# A nanobody against a Desulfobacter DUF1858 protein

The target is a DUF1858 domain-containing protein from Desulfobacter, and the sequence used here may be just one domain of it. The binder is a 126-residue nanobody (VHH), numbered sequentially rather than by an antibody scheme.

Target sequence: MTDKSENSSSTGAIEPGMTVLDIVSTYSATQEVFKRWDDKAGECICCNALFEPLETVSEKYNLDLSALVQELKKAADNCRNRINP

Starting nanobody: EVQLQASGGGLVQAGGSLRLSCAASGRTDSLFAMAWFRQAPGKEREFVTAIMWSDGRRSYTDSVKGRFTISRDNAKNTVYLEMNSLKPEDTAVYYCATFLEGKDPNGYPSLLILYWGQGTQVTVSS

The site on the target combines helical residues, including Leu21, Ser25, Gln31, Lys35, Asp38, Cys46 and Cys47, with the loop residues Cys44, Leu50 and Phe51. The nanobody meets it with all three binding loops (CDR1, CDR2 and CDR3) and part of its framework.

Every structure and binding effect described here is a computed prediction, and none is a measurement. Each mutant changes one nanobody residue in the current lead, initially the starting design, and is compared with that lead.

## The CDR3 leucines and the CDR2 face

The first mutation, p.Leu111Gly, removes a CDR3 side chain that only grazes target Gln31, Lys35, Cys44 and Cys47. The score puts this mutant about level with the current lead, which stays. Glycine grazes the same residues, suggesting that this leucine contributes little.

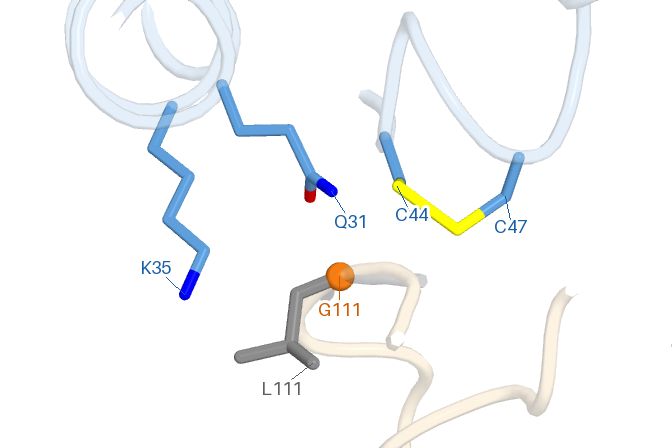
The p.Leu111Gly mutation near Gln31, Lys35, Cys44 and Cys47, with the old side chain gray, the new one orange and target residues blue. Here and below, any dashes link polar atoms that lie close in one sampled model; the description keeps to bonds found in a majority of the models.

Next door, p.Leu112Asn replaces a leucine that nestles against target Cys46, Cys47 and Leu50 and hydrogen-bonds to Gln31 through its backbone. By the score, the mutant is inferior. Asparagine only brushes Gln31, and although binder Leu111 now reaches Cys46, a polar amide probably suits this nonpolar patch poorly.

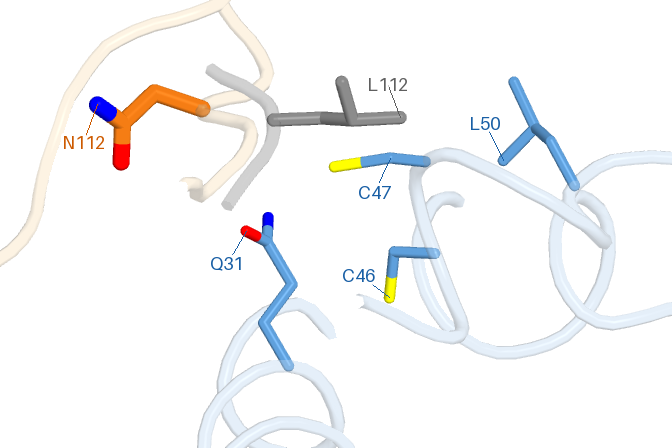
The p.Leu112Asn mutation with target Gln31, Cys46, Cys47 and Leu50.

In CDR2, p.Met52Arg alters a residue lying against target Phe51. The score is essentially unchanged, and methionine stays. Arginine keeps that contact, plausibly through its hydrocarbon stem. Binder Arg57 gains packing on Phe51 and a salt bridge to target Glu52, without evident benefit.

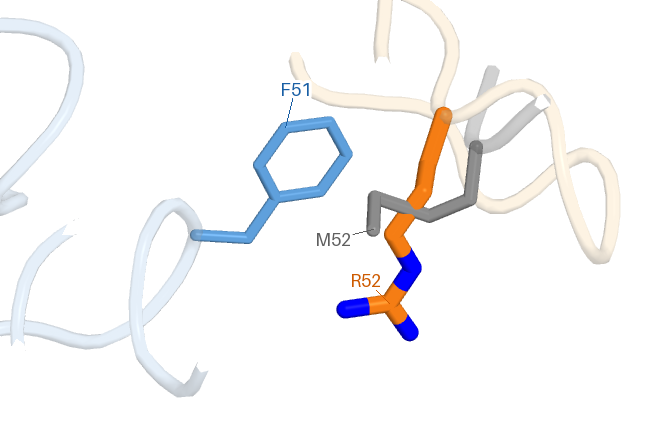
The p.Met52Arg mutation beside target Phe51.

Binder Ala50 also rests on target Phe51, and p.Ala50Trp swaps its methyl group for a double ring. The result is far inferior by the score. No reliable binding arrangement emerges, perhaps because there is too little room for the ring.

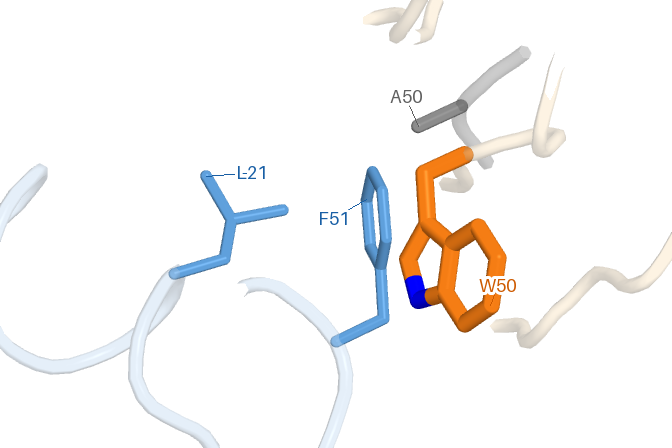
The p.Ala50Trp mutation with target Leu21 and Phe51.

With p.Leu112Gln, a longer amide replaces the leucine that covers target Cys46, Cys47 and Leu50. This mutant scores as inferior to the current lead. Glutamine hardly reaches Gln31, and binder Leu111 takes up contact with Cys46 and Leu50. Extra length apparently cannot make up for polarity.

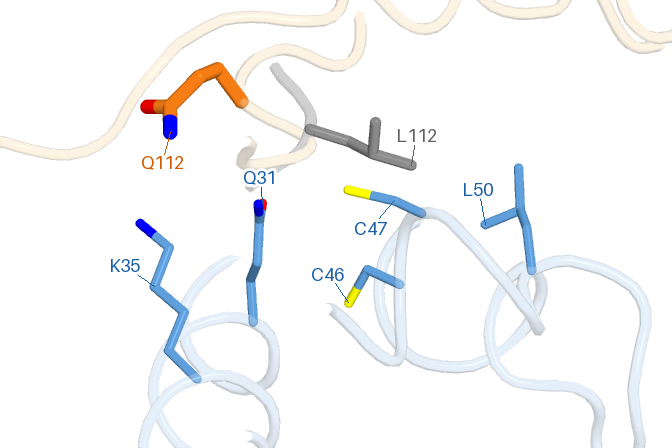
The p.Leu112Gln mutation among target Gln31, Lys35, Cys46, Cys47 and Leu50.

## Around target Leu50 and Cys47

In CDR3, p.Phe99Leu shrinks a side chain that spans target Leu21 and Leu50. The score rates the mutant inferior. Leucine still touches both, but binder Leu112 loses its contact with Leu50, so the larger ring may help keep this hydrophobic cluster together.

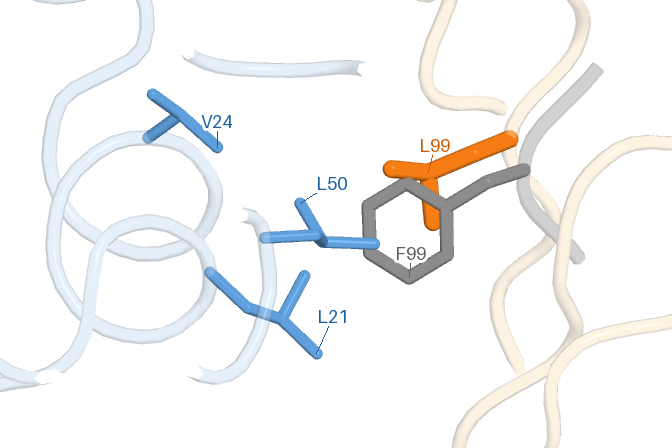
The p.Phe99Leu mutation with target Leu21, Val24 and Leu50.

The CDR1 mutation p.Ala33Tyr enlarges a residue that just skims target Leu50. By the score, it is inferior by a wide margin. The complex can no longer be modelled with confidence, possibly because of crowding: a faint contact need not mean spare room.

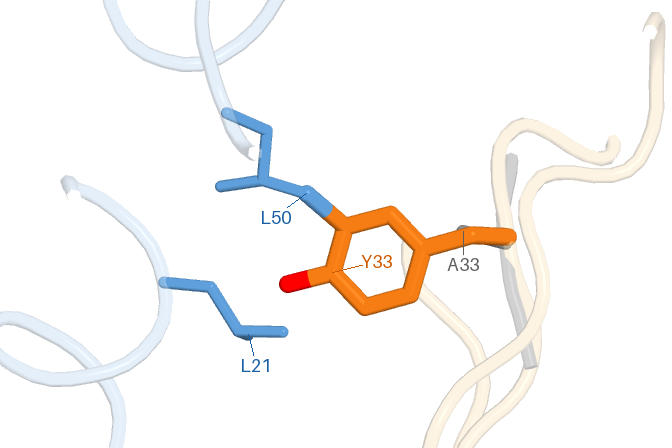
The p.Ala33Tyr mutation near target Leu21 and Leu50.

Back in CDR3, p.Pro109Ile replaces a proline resting on target Cys47. Mutant and current lead score about equally, so proline remains. Isoleucine keeps the contact, though binder Phe99 loses Leu50. Either nonpolar shape seems adequate here.

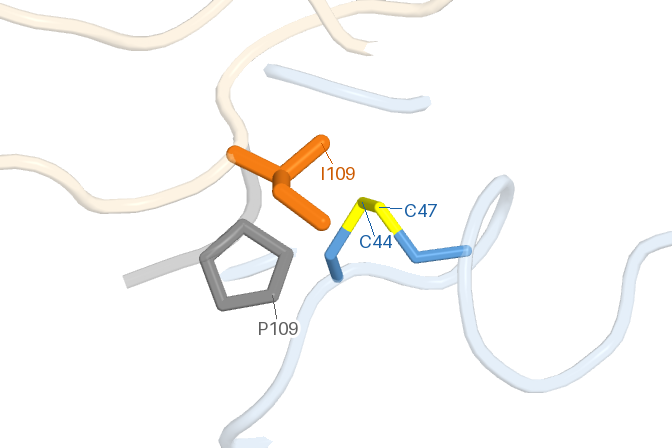
The p.Pro109Ile mutation beside target Cys44 and Cys47.

## CDR2 beside target Phe51

The mutation p.Arg58Thr shortens and neutralizes a residue in only glancing contact with target Phe51. This mutant is superior by the score and becomes the current lead, so Thr58 is carried forward. Threonine touches Phe51 just as lightly, and the contacts leave the gain unexplained.

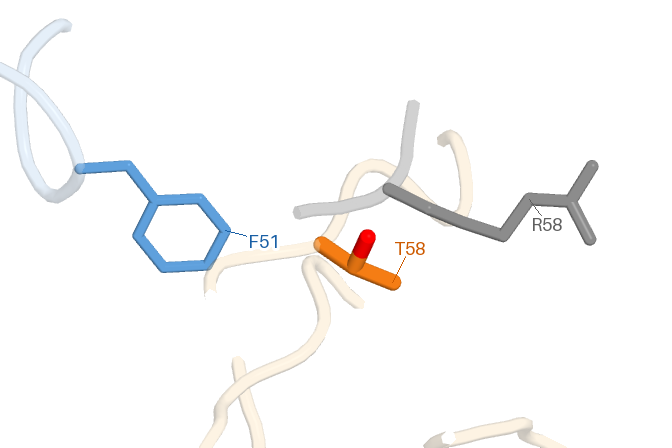
The p.Arg58Thr mutation near target Phe51.

Its neighbor Ser59 sits directly against target Phe51, and p.Ser59Trp puts a large aromatic group there. An inferior score follows. Tryptophan also packs against Phe51 but finds no further partner, so its bulk may be awkward to accommodate.

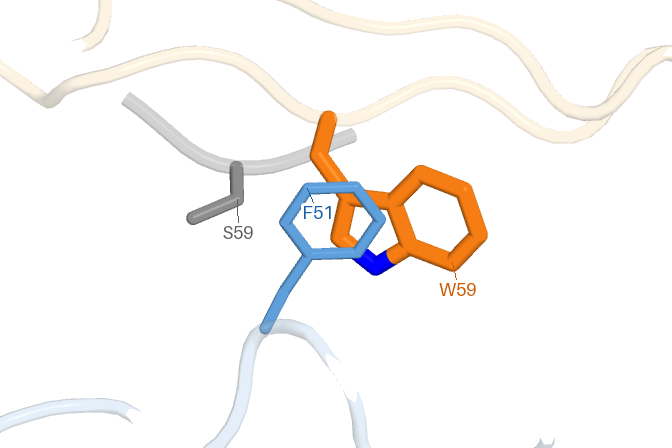
The p.Ser59Trp mutation beside target Phe51.

## The patch at target Cys46 and Cys47

In p.Leu112Trp, a bigger hydrophobic residue replaces the leucine lying on target Cys46, Cys47 and Leu50. The score marks this mutant as far inferior. The nanobody shifts on the target, and tryptophan lies against Val24 and Gln31 instead, without the backbone hydrogen bond. Together with the amide mutants, this suggests that both size and nonpolar character matter here.

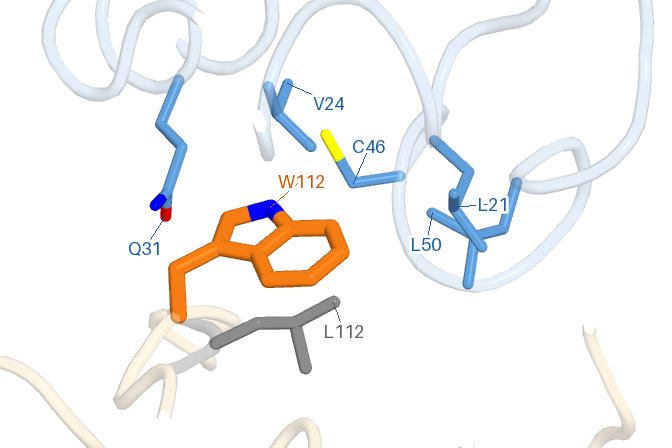
The p.Leu112Trp mutation with target Leu21, Val24, Gln31, Cys46 and Leu50, the old binder overlaid on the new pose.

In CDR1, p.Phe32His changes a ring that leans on target Cys47 and Leu50. The mutant proves superior by the score, and His32 joins Thr58 in the current lead. Histidine gives up Leu50 but still packs on Cys47 and adds a hydrogen bond to its backbone. That bond, which a phenylalanine side chain cannot form, is the likely advantage.

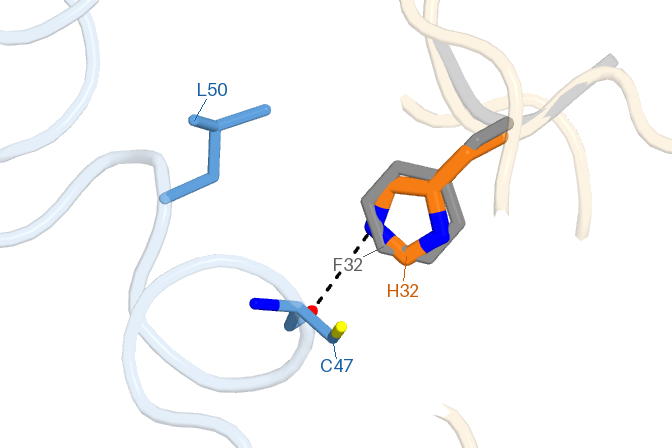
The p.Phe32His mutation with target Cys47 and Leu50.

## Target Phe51 and the helical flanks

The mutation p.Ala50Tyr introduces a phenol ring where alanine meets target Phe51. Against the current lead, its score is far inferior. As with tryptophan, no dependable placement is found, strengthening the inference that this position has little room.

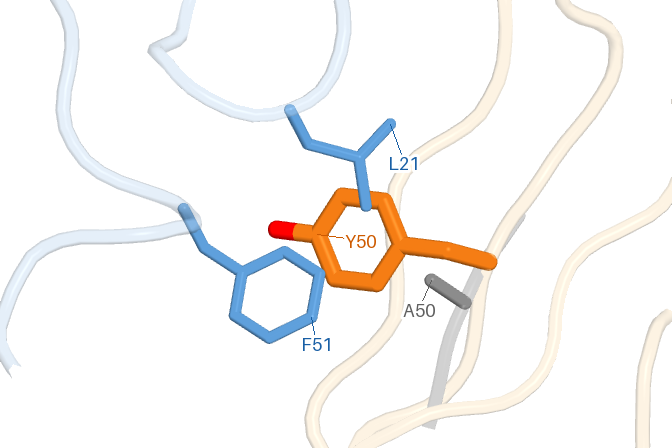
The p.Ala50Tyr mutation with target Leu21 and Phe51.

In CDR3, p.Leu114Asn makes a polar residue of the leucine lying against target Ser25. By the score, this mutant is greatly inferior. Asparagine holds no stable contact, and binder Phe37, Pro109 and Leu112 lose target Leu21, Cys47 and Cys46, respectively. New polar links to target Lys35 and Glu52 do not compensate, so leucine may brace the wider interface.

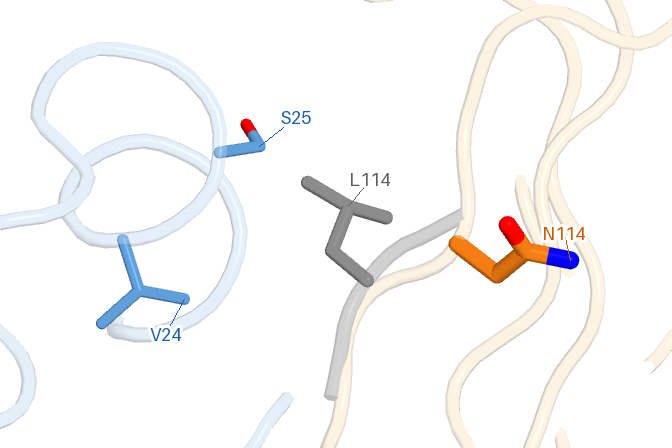
The p.Leu114Asn mutation near target Val24 and Ser25.

With p.Met52Leu, a branched side chain replaces the methionine on target Phe51. The score hardly moves, and methionine is retained. Leucine keeps the contact, as arginine does, suggesting that several side chains can supply the necessary hydrocarbon surface.

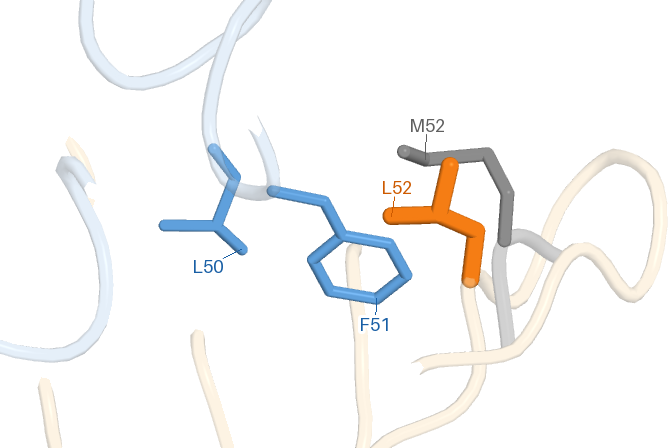
The p.Met52Leu mutation with target Leu50 and Phe51.

The CDR3 mutation p.Ser110Arg lengthens a residue that lightly brushes target Lys35, Asp38, Cys44 and Cys47. The mutant comes out inferior by the score. Arginine does form a salt bridge with Asp38, but the cost of restraining a long, charged side chain near Lys35 may outweigh it.

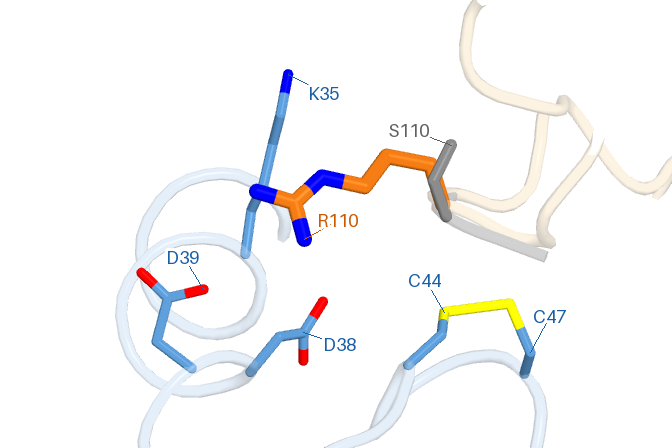
The p.Ser110Arg mutation among target Lys35, Asp38, Asp39, Cys44 and Cys47.

Starting from the same lightly engaged serine, p.Ser110Thr adds a methyl group. The mutant is comparable by the score, and serine stays. Threonine makes the same faint contacts, consistent with a position that accepts small, neutral residues.

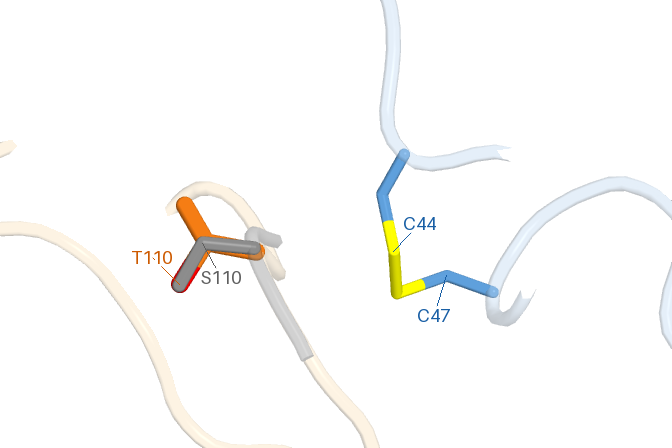
The p.Ser110Thr mutation beside target Cys44 and Cys47.

## The whole interface

The best design overall carries p.Arg58Thr and p.Phe32His. It is far superior to the starting nanobody by the score, although its predicted interface is only moderately confident.

Final nanobody: EVQLQASGGGLVQAGGSLRLSCAASGRTDSLHAMAWFRQAPGKEREFVTAIMWSDGRTSYTDSVKGRFTISRDNAKNTVYLEMNSLKPEDTAVYYCATFLEGKDPNGYPSLLILYWGQGTQVTVSS

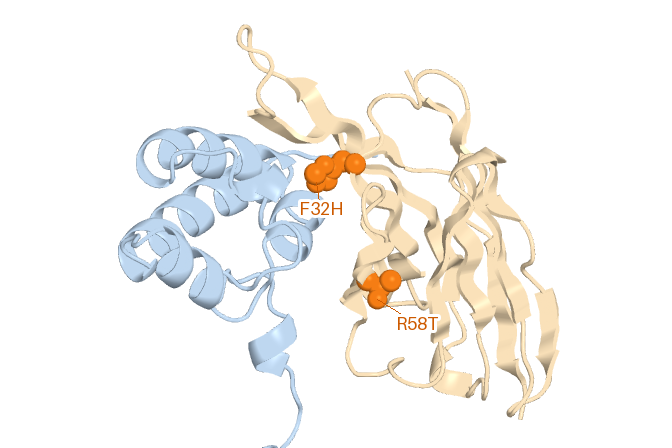
The final complex, with the target pale blue, the binder pale orange and the side chains that differ from the start as orange spheres.

The predictions favor a close-fitting, mostly nonpolar interface. In the binder, they favor Leu112 over target Cys46, Cys47 and Leu50, the aromatic Phe99 across Leu21 and Leu50, and Leu114 against Ser25. Framework Phe37 and Phe47 also cover target Leu21, though neither is tested by mutation.

At binder position 32, they favor histidine, a ring that can both pack on target Cys47 and hydrogen-bond to its backbone. Threonine is preferred to arginine at 58, for unclear reasons. Small residues suit 33, 50, 59 and 110, while 52, 109 and 111 tolerate the alternatives tried.

The changes to avoid, according to these predictions, are large rings at binder positions 33, 50, 59 and 112, polar amides at 112 and 114, leucine at 99 and arginine at 110. New salt bridges bring no predicted gain in these mutants, so preserving the snug nonpolar fit comes first.